Redesigning a minibinder against bacterial ribonuclease H

The target is ribonuclease H from bacteria.

Target sequence: MASKFYAVKKGKIPGIYNSWDDCKKMVDGFPGAVYKSFKTLEEAETFVGAEDTSRKRSEKAEKPDTGKQEQNPAVYAFVDGSYNIATKVYGYGGFLIHNGEKEVLQGSGNDAEMASMRNVSGEILGAMAAVERAIELKLPEVTIYYDYMGIEMWAEGAWKRNRQGTIAYYDYMQSAKNKIRIKFVKVKGHSGVDGNEEADRLAKEAVGNTI

Starting binder, 94 residues: QEESFDDIVDQYNEALLDLFLQFVPSDPGLAGAFRKLFRAFKARLKSAAQKFKKKGVSSHKKGRKKLKRQFRDELSDLVDDFQIRLLRIEERSQ

Predicted structure:
Amino acid sequence: MASKFYAVKKGKIPGIYNSWDDCKKMVDGFPGAVYKSFKTLEEAETFVGAEDTSRKRSEKAEKPDTGKQEQNPAVYAFVDGSYNIATKVYGYGGFLIHNGEKEVLQGSGNDAEMASMRNVSGEILGAMAAVERAIELKLPEVTIYYDYMGIEMWAEGAWKRNRQGTIAYYDYMQSAKNKIRIKFVKVKGHSGVDGNEEADRLAKEAVGNTI
Amino acid sequence: QEESFDDIVDQYNEALLDLFLQFVPSDPGLAGAFRKLFRAFKARLKSAAQKFKKKGVSSHKKGRKKLKRQFRDELSDLVDDFQIRLLRIEERSQ
């Protein structure tokens, strides 16, 4: 009775299917097809995005889990990080929604120690930028949609901080919790969620990465 | 109470995968080396999980909570080491 998710990474139409018959149609007769089944949607989504480094197949399943888009929080942000290997610049992209307004978040940095964490450092900066902006706007709360689990786990102290960047991030977030209510919601990168896709694009722009 | 050793394992497996996926796109020519390292660290995570689960079987409830904290600490170090090793692969390829 357990449901399965059939992830097609390479096939006629890459994506996630909830039946073998649909998956089979996408891989039969396709040279070099790559597919696998998973017990959870999250695993299947990760698989579809895992092996093709230079091309991310948009599956436009952006509203797939929204059997109901119940309600976004009143104040929320999507953030994502990126890294330019040629320049060693890390950066973030995203946006903050408040009072019906959308505000773009972008920034970058070139500190060598932070750069060693690549995209993660960008996402750290993005999360802090979103919280700092919400505080500046005197908002009572902000929900951060993020990709890398460390963003929440470091902020809450659940993960050990072994780097200056993650220590500073934790310290900032502990201080910020005295000023604003912060919530974290993890999203899968490249899952077709509109906010995450936009944040990814903005992060790549911030560090000078092109298509 | 509610978070099992397996829940912790799933959390850190996801972290390893997320890091792996960030490196493969940045240097496709090294994808094989990154994948080999990823598999090695997945195996290390599994080994650590088996070790801590055995300790948990013989522990009281309070002792299991302490073990889960120690387990998280060990896995956090493992994830950091994985990230460092991924970077070193690229550095050596220059």

All structures and outcomes here are computed predictions, and none has been tested by experiment.

The Leu17→Phe variant is expected to bind on par with the starting binder. Position 17, in the binder's helix 1, makes no lasting contact with the target as either residue. The pose shifts, adding a salt bridge from binder Asp80 to target Arg163 while loosening helix 1 from target Tyr148, Met149 and Met153. The starting binder remains the current lead.

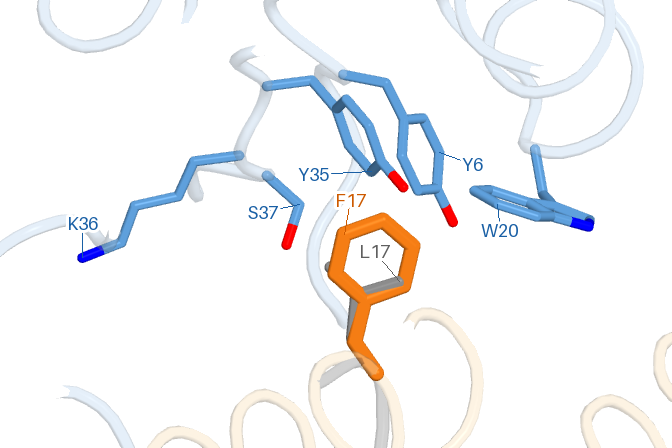
Leu17→Phe, with the old binder overlaid on the new pose, shows the old side chain in gray, the new one in orange and target residues, including Tyr6, Trp20 and Tyr35, in blue. In every panel, a dashed line is a polar contact in that particular model; the description keeps to bonds found in a majority of the models.

In the Asp18→His variant, predicted recognition of the target improves over the current lead. Binder Asp18, in helix 1, packs against target Tyr148 and forms a salt bridge with Lys186, but it also sits near another negative charge, target Asp147. Histidine gives up the salt bridge and rests against both Asp147 and Tyr148. Relief from charge repulsion probably outweighs that loss, along with others at binder Gln11, Glu14 and Glu90 as the pose adjusts. This design becomes the current lead.

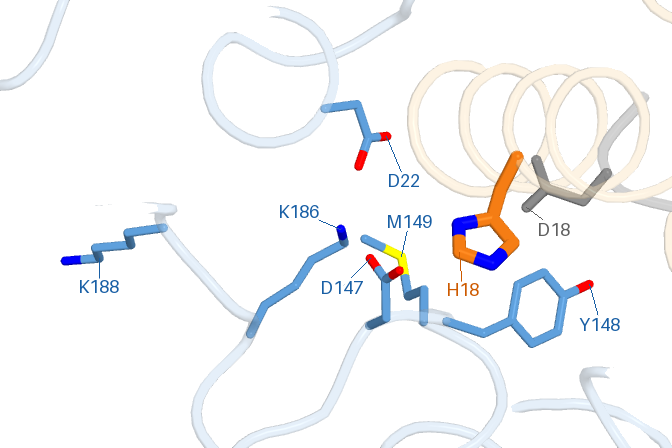
Asp18→His is shown with target Asp147, Tyr148 and Lys186.

Following Asn13→Glu/Phe23→Leu/Asp80→Ala, modelled binding falls sharply, and no reliable pose emerges. In the current lead, binder Asn13 has no regular partner, Phe23 lies against target Arg118, and Asp80, in helix 3, hydrogen bonds to target Asn162. Alanine cannot make that bond, which is a plausible cause, but the three swaps cannot be judged separately. None is kept.

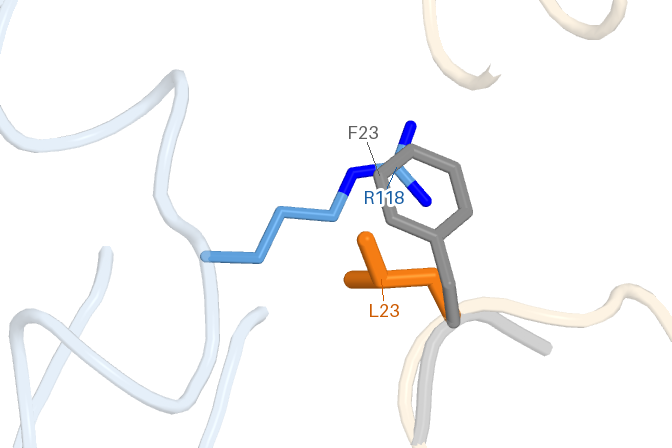
Phe23→Leu, overlaid on the earlier pose, is shown with target Arg118.

In the Tyr12→Phe variant, the computed association with the target is stronger than in the current lead. Both rings pack from helix 1 against target Trp159, so the swap removes a hydroxyl while preserving the aromatic contact. A less polar ring may suit the tryptophan better. The pose also moves, bringing binder Leu87 against target Ser116 and restoring the salt bridge between binder Glu90 and target Arg118. Phe12 joins His18 in the current lead.

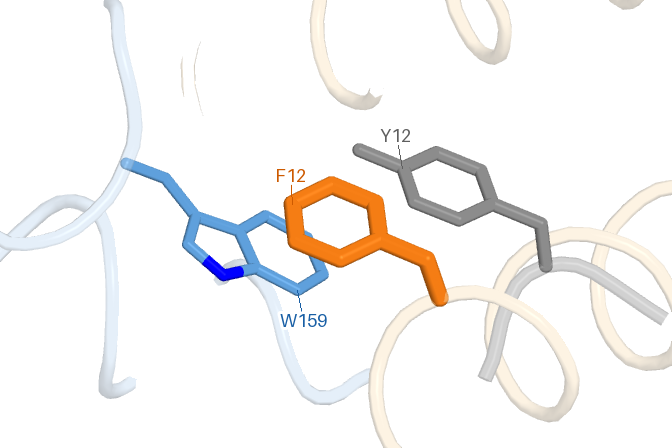
Tyr12→Phe is shown with target Trp159.

The Ala15→Val variant is predicted to bind much less avidly than the current lead. Binder Ala15, in helix 1, sits against target Tyr148. Valine touches both Tyr148 and Trp159, and the pose shifts. The branched side chain may be too bulky for the space, and valine is also less at home in a helix than alanine. Ala15 stays.

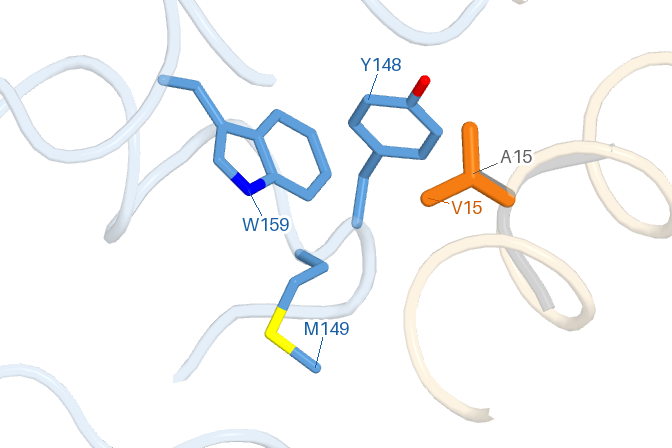
Ala15→Val, with the old binder overlaid on the new pose, is shown with target Tyr148, Met149 and Trp159.

The Gln22→Trp variant is expected to match the current lead in binding. Binder Gln22, in helix 1, packs against target Asn119, and the larger tryptophan also reaches Val120 and Tyr148. The altered pose adds contacts elsewhere, including a hydrogen bond from binder Gln11 to target Trp159, but separates binder His18 from target Asp147 and binder Leu87 from target Arg118. The gains and losses seem to cancel, and the swap is dropped.

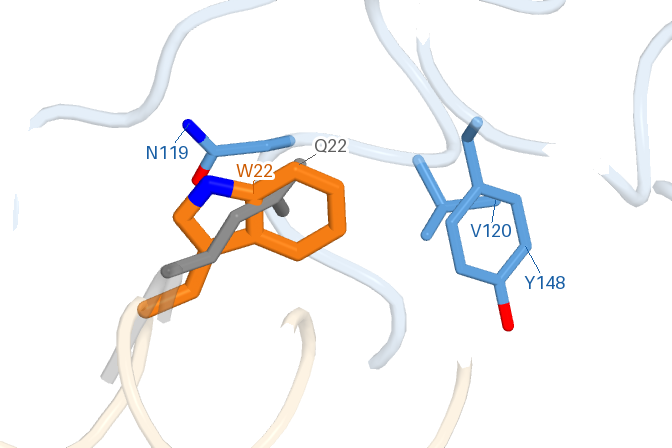
Gln22→Trp is shown with target Asn119, Val120 and Tyr148.

In the Asp73→Lys variant, predicted recognition is far poorer than in the current lead, and the binder cannot be placed with confidence. Binder Asp73, in helix 3, lies against target Lys160. The swap puts a positive charge beside that lysine, so repulsion is the likely explanation. Asp73 is retained.

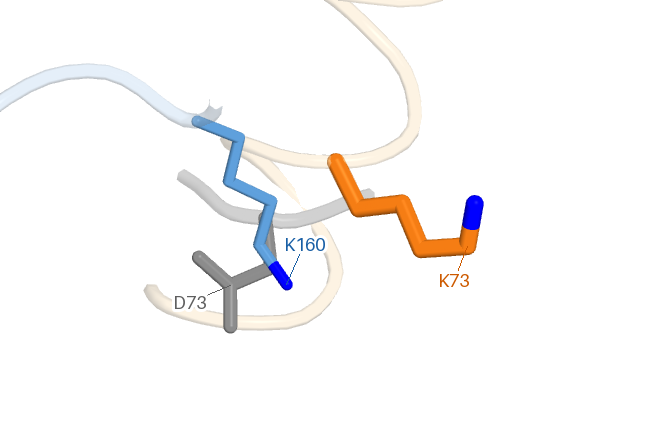
Asp73→Lys is shown with target Lys160.

Following Gln11→Trp/Leu17→Tyr/Lys42→His, computed binding is greatly reduced. In helix 1, binder Gln11 only grazes target Met153 and Trp159, whereas tryptophan packs against Met153. Tyr17 finds a contact with target Ile13 that leucine lacks, and position 42, in helix 2, has no steady partner either way. The pose shifts, and binder Ser76 gains a hydrogen bond to the backbone of target Lys160. These added contacts do not explain the decline, and the current lead stands.

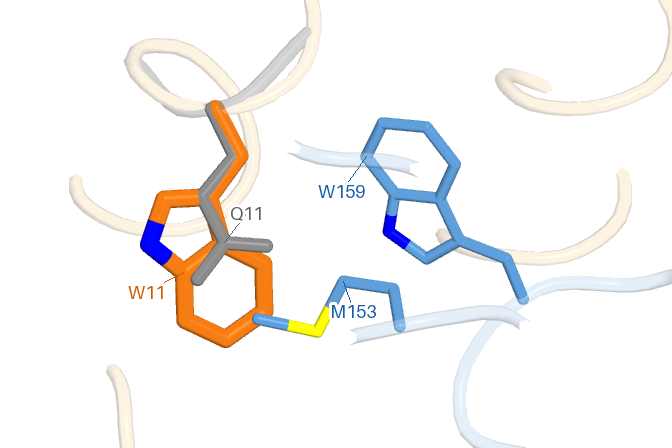
Gln11→Trp, with the old binder overlaid on the new pose, is shown with target Met153 and Trp159.

In the Phe12→His variant, the modelled hold on the target is much weaker than in the current lead. Histidine still packs against target Trp159 and even hydrogen bonds to it, while the shifted pose adds a hydrogen bond from binder His18 to target Glu123. Extra hydrogen bonds need not help, since polar groups must shed water to form them. Together with the tyrosine result, this suggests that position 12 favors a nonpolar ring. Phe12 stays.

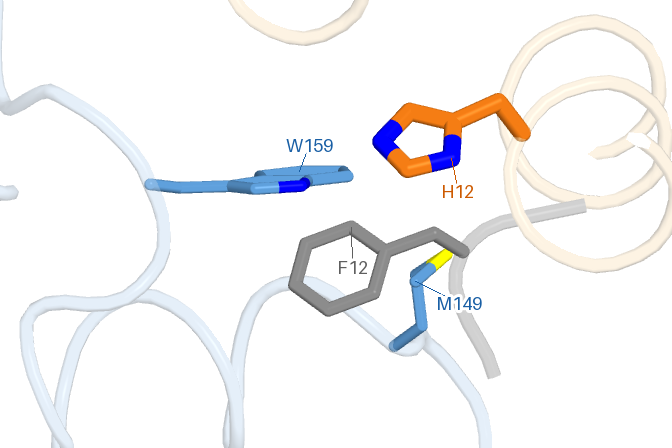
Phe12→His is shown with target Met149 and Trp159.

The Ala15→Pro variant is predicted to bind far less avidly than the current lead, and it yields no dependable pose. Proline lacks the backbone amide hydrogen that a helix needs, so it probably distorts helix 1 just where binder Ala15 meets target Tyr148. As with valine, the swap is discarded.

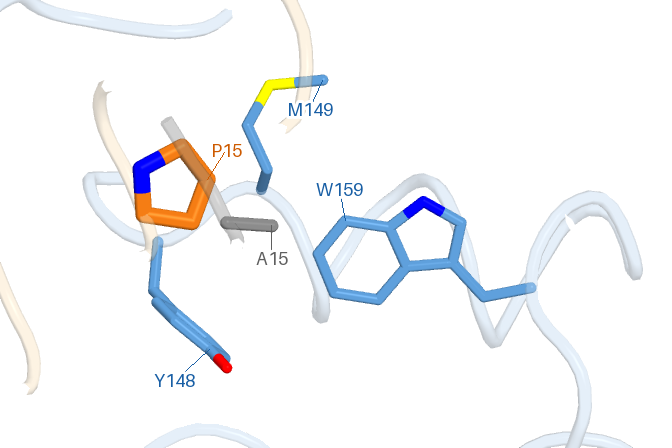
Ala15→Pro is shown with target Tyr148, Met149 and Trp159.

The Phe12→Arg/Leu21→Met/Glu90→Val variant is expected to bind much more weakly than the current lead, with no convincing placement on the target. It replaces the binder's nonpolar ring at target Trp159 with a charged chain and removes the acid in helix 3 that pairs with target Arg118. Binder Leu21 has no stable contact to lose. Either of the other two swaps could be responsible, and all three are left behind.

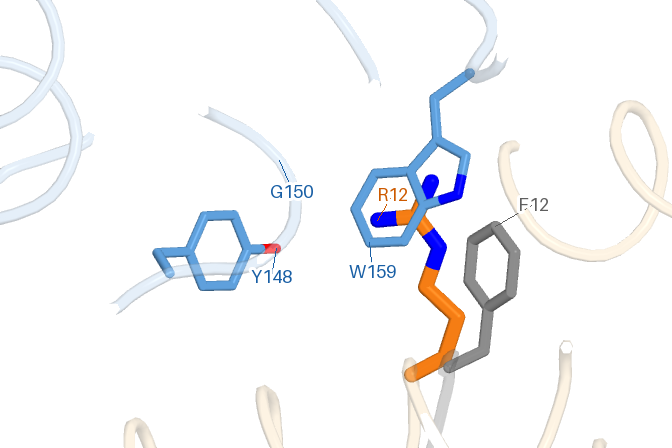
Phe12→Arg, overlaid on the earlier pose, is shown with target Tyr148, Gly150 and Trp159.

In the Glu14→Ser variant, predicted recognition is about equal to that of the current lead. Binder Glu14, in helix 1, forms a salt bridge with target Lys186, which the short, neutral serine only brushes in a shifted pose. That bridge appears to contribute little, as is common for charge pairs exposed to water. The current lead is unchanged.

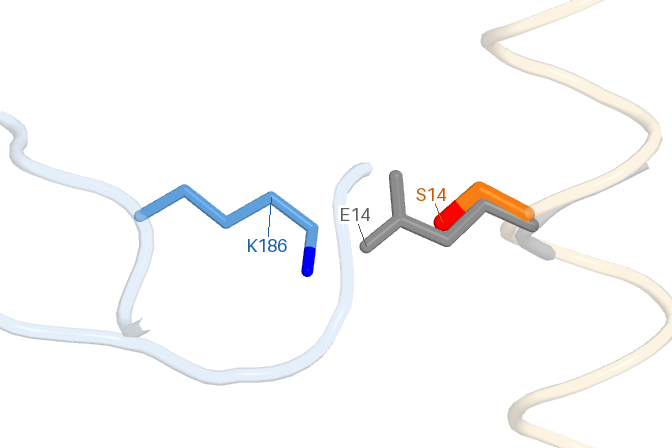
Glu14→Ser, with the old binder overlaid on the new pose, is shown with target Lys186.

Following Leu87→Val, modelled binding is enhanced. Binder Leu87, in helix 3, packs against target Ser116 and Arg118. Valine keeps only the Arg118 contact, while nearby binder Glu90 gains one with target Ile85. The shorter side chain may let this end of the helix settle more comfortably, although the overall pose holds. Val87 is carried forward with Phe12 and His18.

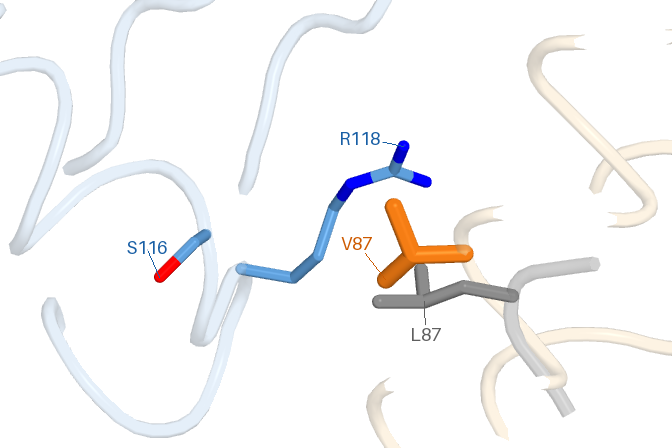
Leu87→Val is shown with target Ser116 and Arg118.

In the His18→Asp/Phe20→Val/Gln83→Asn variant, the computed association is weaker than in the current lead. Binder Asp18 again brings a negative charge close to target Asp147, and position 20 makes no lasting contact before or after. In helix 3, Gln83 packs against target Met117 and hydrogen bonds to its backbone, whereas the shorter asparagine bonds to the backbone of Ser116 as the pose shifts. Renewed repulsion fits the earlier result at position 18, though the other swaps may contribute. The design is set aside.

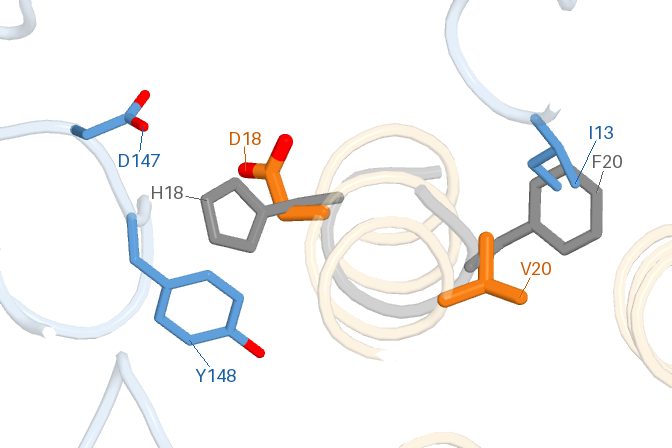
His18→Asp and Phe20→Val, with the old binder overlaid on the new pose, are shown with target Ile13, Asp147 and Tyr148.

The Glu14→Asp/Gln22→Phe/Asp27→Leu variant is predicted to bind more avidly than the current lead. Binder Asp14 loses the salt bridge to target Lys186, which serine has already suggested is dispensable. Phe22 keeps the contact with target Asn119 and adds Tyr83. In the loop after helix 1, Leu27 packs against target Ile85, where aspartate had no partner. The pose shifts, and binder Phe23 eases away from target Arg118. New nonpolar packing plausibly explains the gain, but no single swap can be credited. All three enter the current lead.

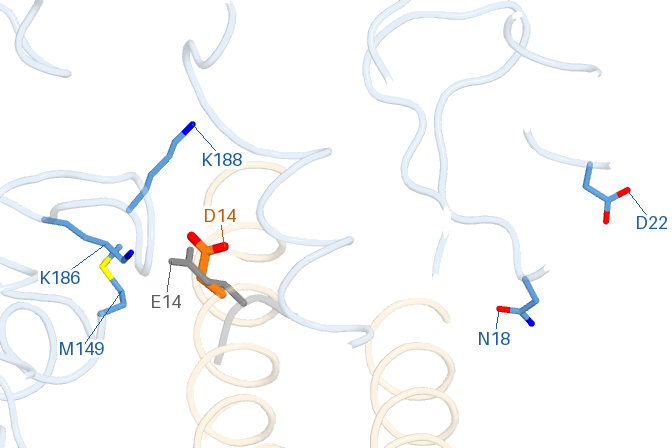
Glu14→Asp is shown with target Met149, Lys186 and Lys188.

The Ala15→Pro/His18→Val/Asp80→Glu variant is expected to bind far more weakly than the current lead, and its pose is unresolved. Binder Ala15 now nestles against target Tyr148 and Trp159. His18 hydrogen bonds to target Glu123, which a valine side chain cannot do, and glutamate would lengthen the side chain that bonds to target Asn162. Proline alone was already very damaging, so this design says little about the other two swaps. It is not kept.

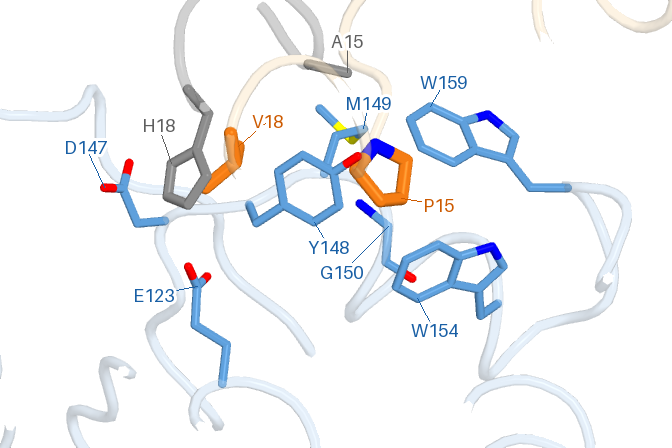
His18→Val and Ala15→Pro, overlaid on the earlier pose, are shown with target Glu123, Asp147, Tyr148 and Trp159.

In the Phe23→Glu variant, predicted recognition is poorer than in the current lead. Binder Phe23, in helix 1, only skims target Arg118. Glutamate lies loosely along target Met117 through Val120 without forming a salt bridge to the arginine. The pose moves, and binder His18 loses its hydrogen bond to target Glu123, which may account for part of the decline. Phe23 remains.

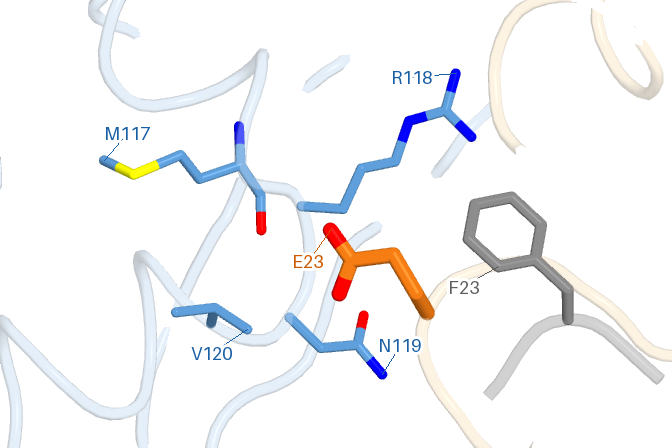
Phe23→Glu, with the old binder overlaid on the new pose, is shown with target Met117, Arg118, Asn119 and Val120.

Following Gln83→Lys, computed binding drops steeply, and no trustworthy pose is found. Binder Gln83 packs against target Met117 and hydrogen bonds to both its backbone and Arg163. Glutamine can donate and accept hydrogen bonds, whereas the lysine side chain only donates them and would bring a positive charge near the arginine. Either difference could explain the loss. Gln83 stays.

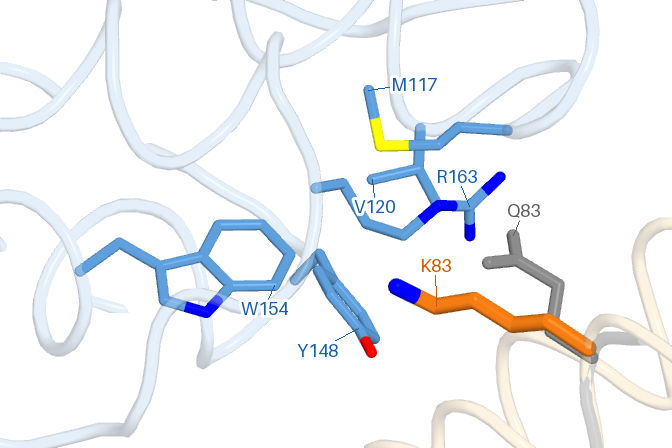
Gln83→Lys, overlaid on the earlier pose, is shown with target Met117, Val120 and Arg163.

The best design overall carries Tyr12→Phe/Glu14→Asp/Asp18→His/Gln22→Phe/Asp27→Leu/Leu87→Val. It is predicted to bind far better than the starting binder, and its interface is modelled with confidence.

Final sequence: QEESFDDIVDQFNDALLHLFLFFVPSLPGLAGAFRKLFRAFKARLKSAAQKFKKKGVSSHKKGRKKLKRQFRDELSDLVDDFQIRLVRIEERSQ

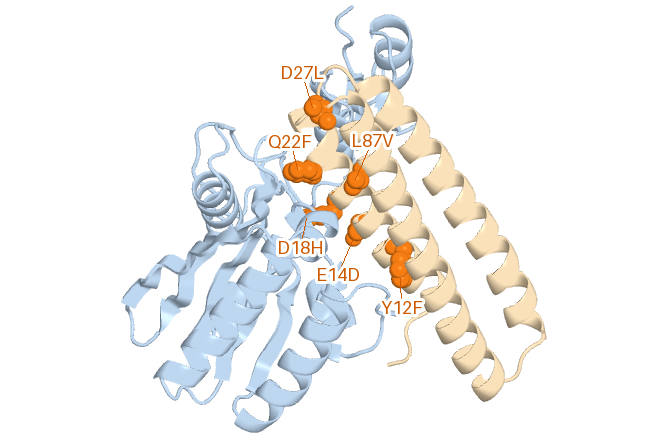
The whole final complex shows the target in pale blue and the binder in pale orange, with side chains that differ from the start as orange spheres.

The predictions favor a binder whose helix 1 fits closely against target Tyr148 and Trp159. That calls for a nonpolar ring at position 12, a small, helix-friendly alanine at 15, and histidine rather than aspartate at 18, beside target Asp147 and Glu123, with Leu19 also resting on Tyr148. Phe22 and Leu27 extend the packing to target Tyr83 and Ile85, though their benefit is seen only in combination with Asp14. The salt bridge from position 14 appears optional.

Along helix 3, the predictions favor acidic and polar side chains. Binder Asp73 and Asp77 face target Lys160, Asp77 and Asp80 bond to Asn162, and Gln83 links Met117 and Arg163. A compact Val87 lies against target Arg118, which pairs with binder Glu90 and Glu91.

The swaps to avoid, on these predictions, are lysine at 73 or 83, an acid at 18 or 23, a more polar side chain at 12, and valine or proline at 15. Added contacts alone are a poor guide, since several designs gain them with no improvement in predicted binding.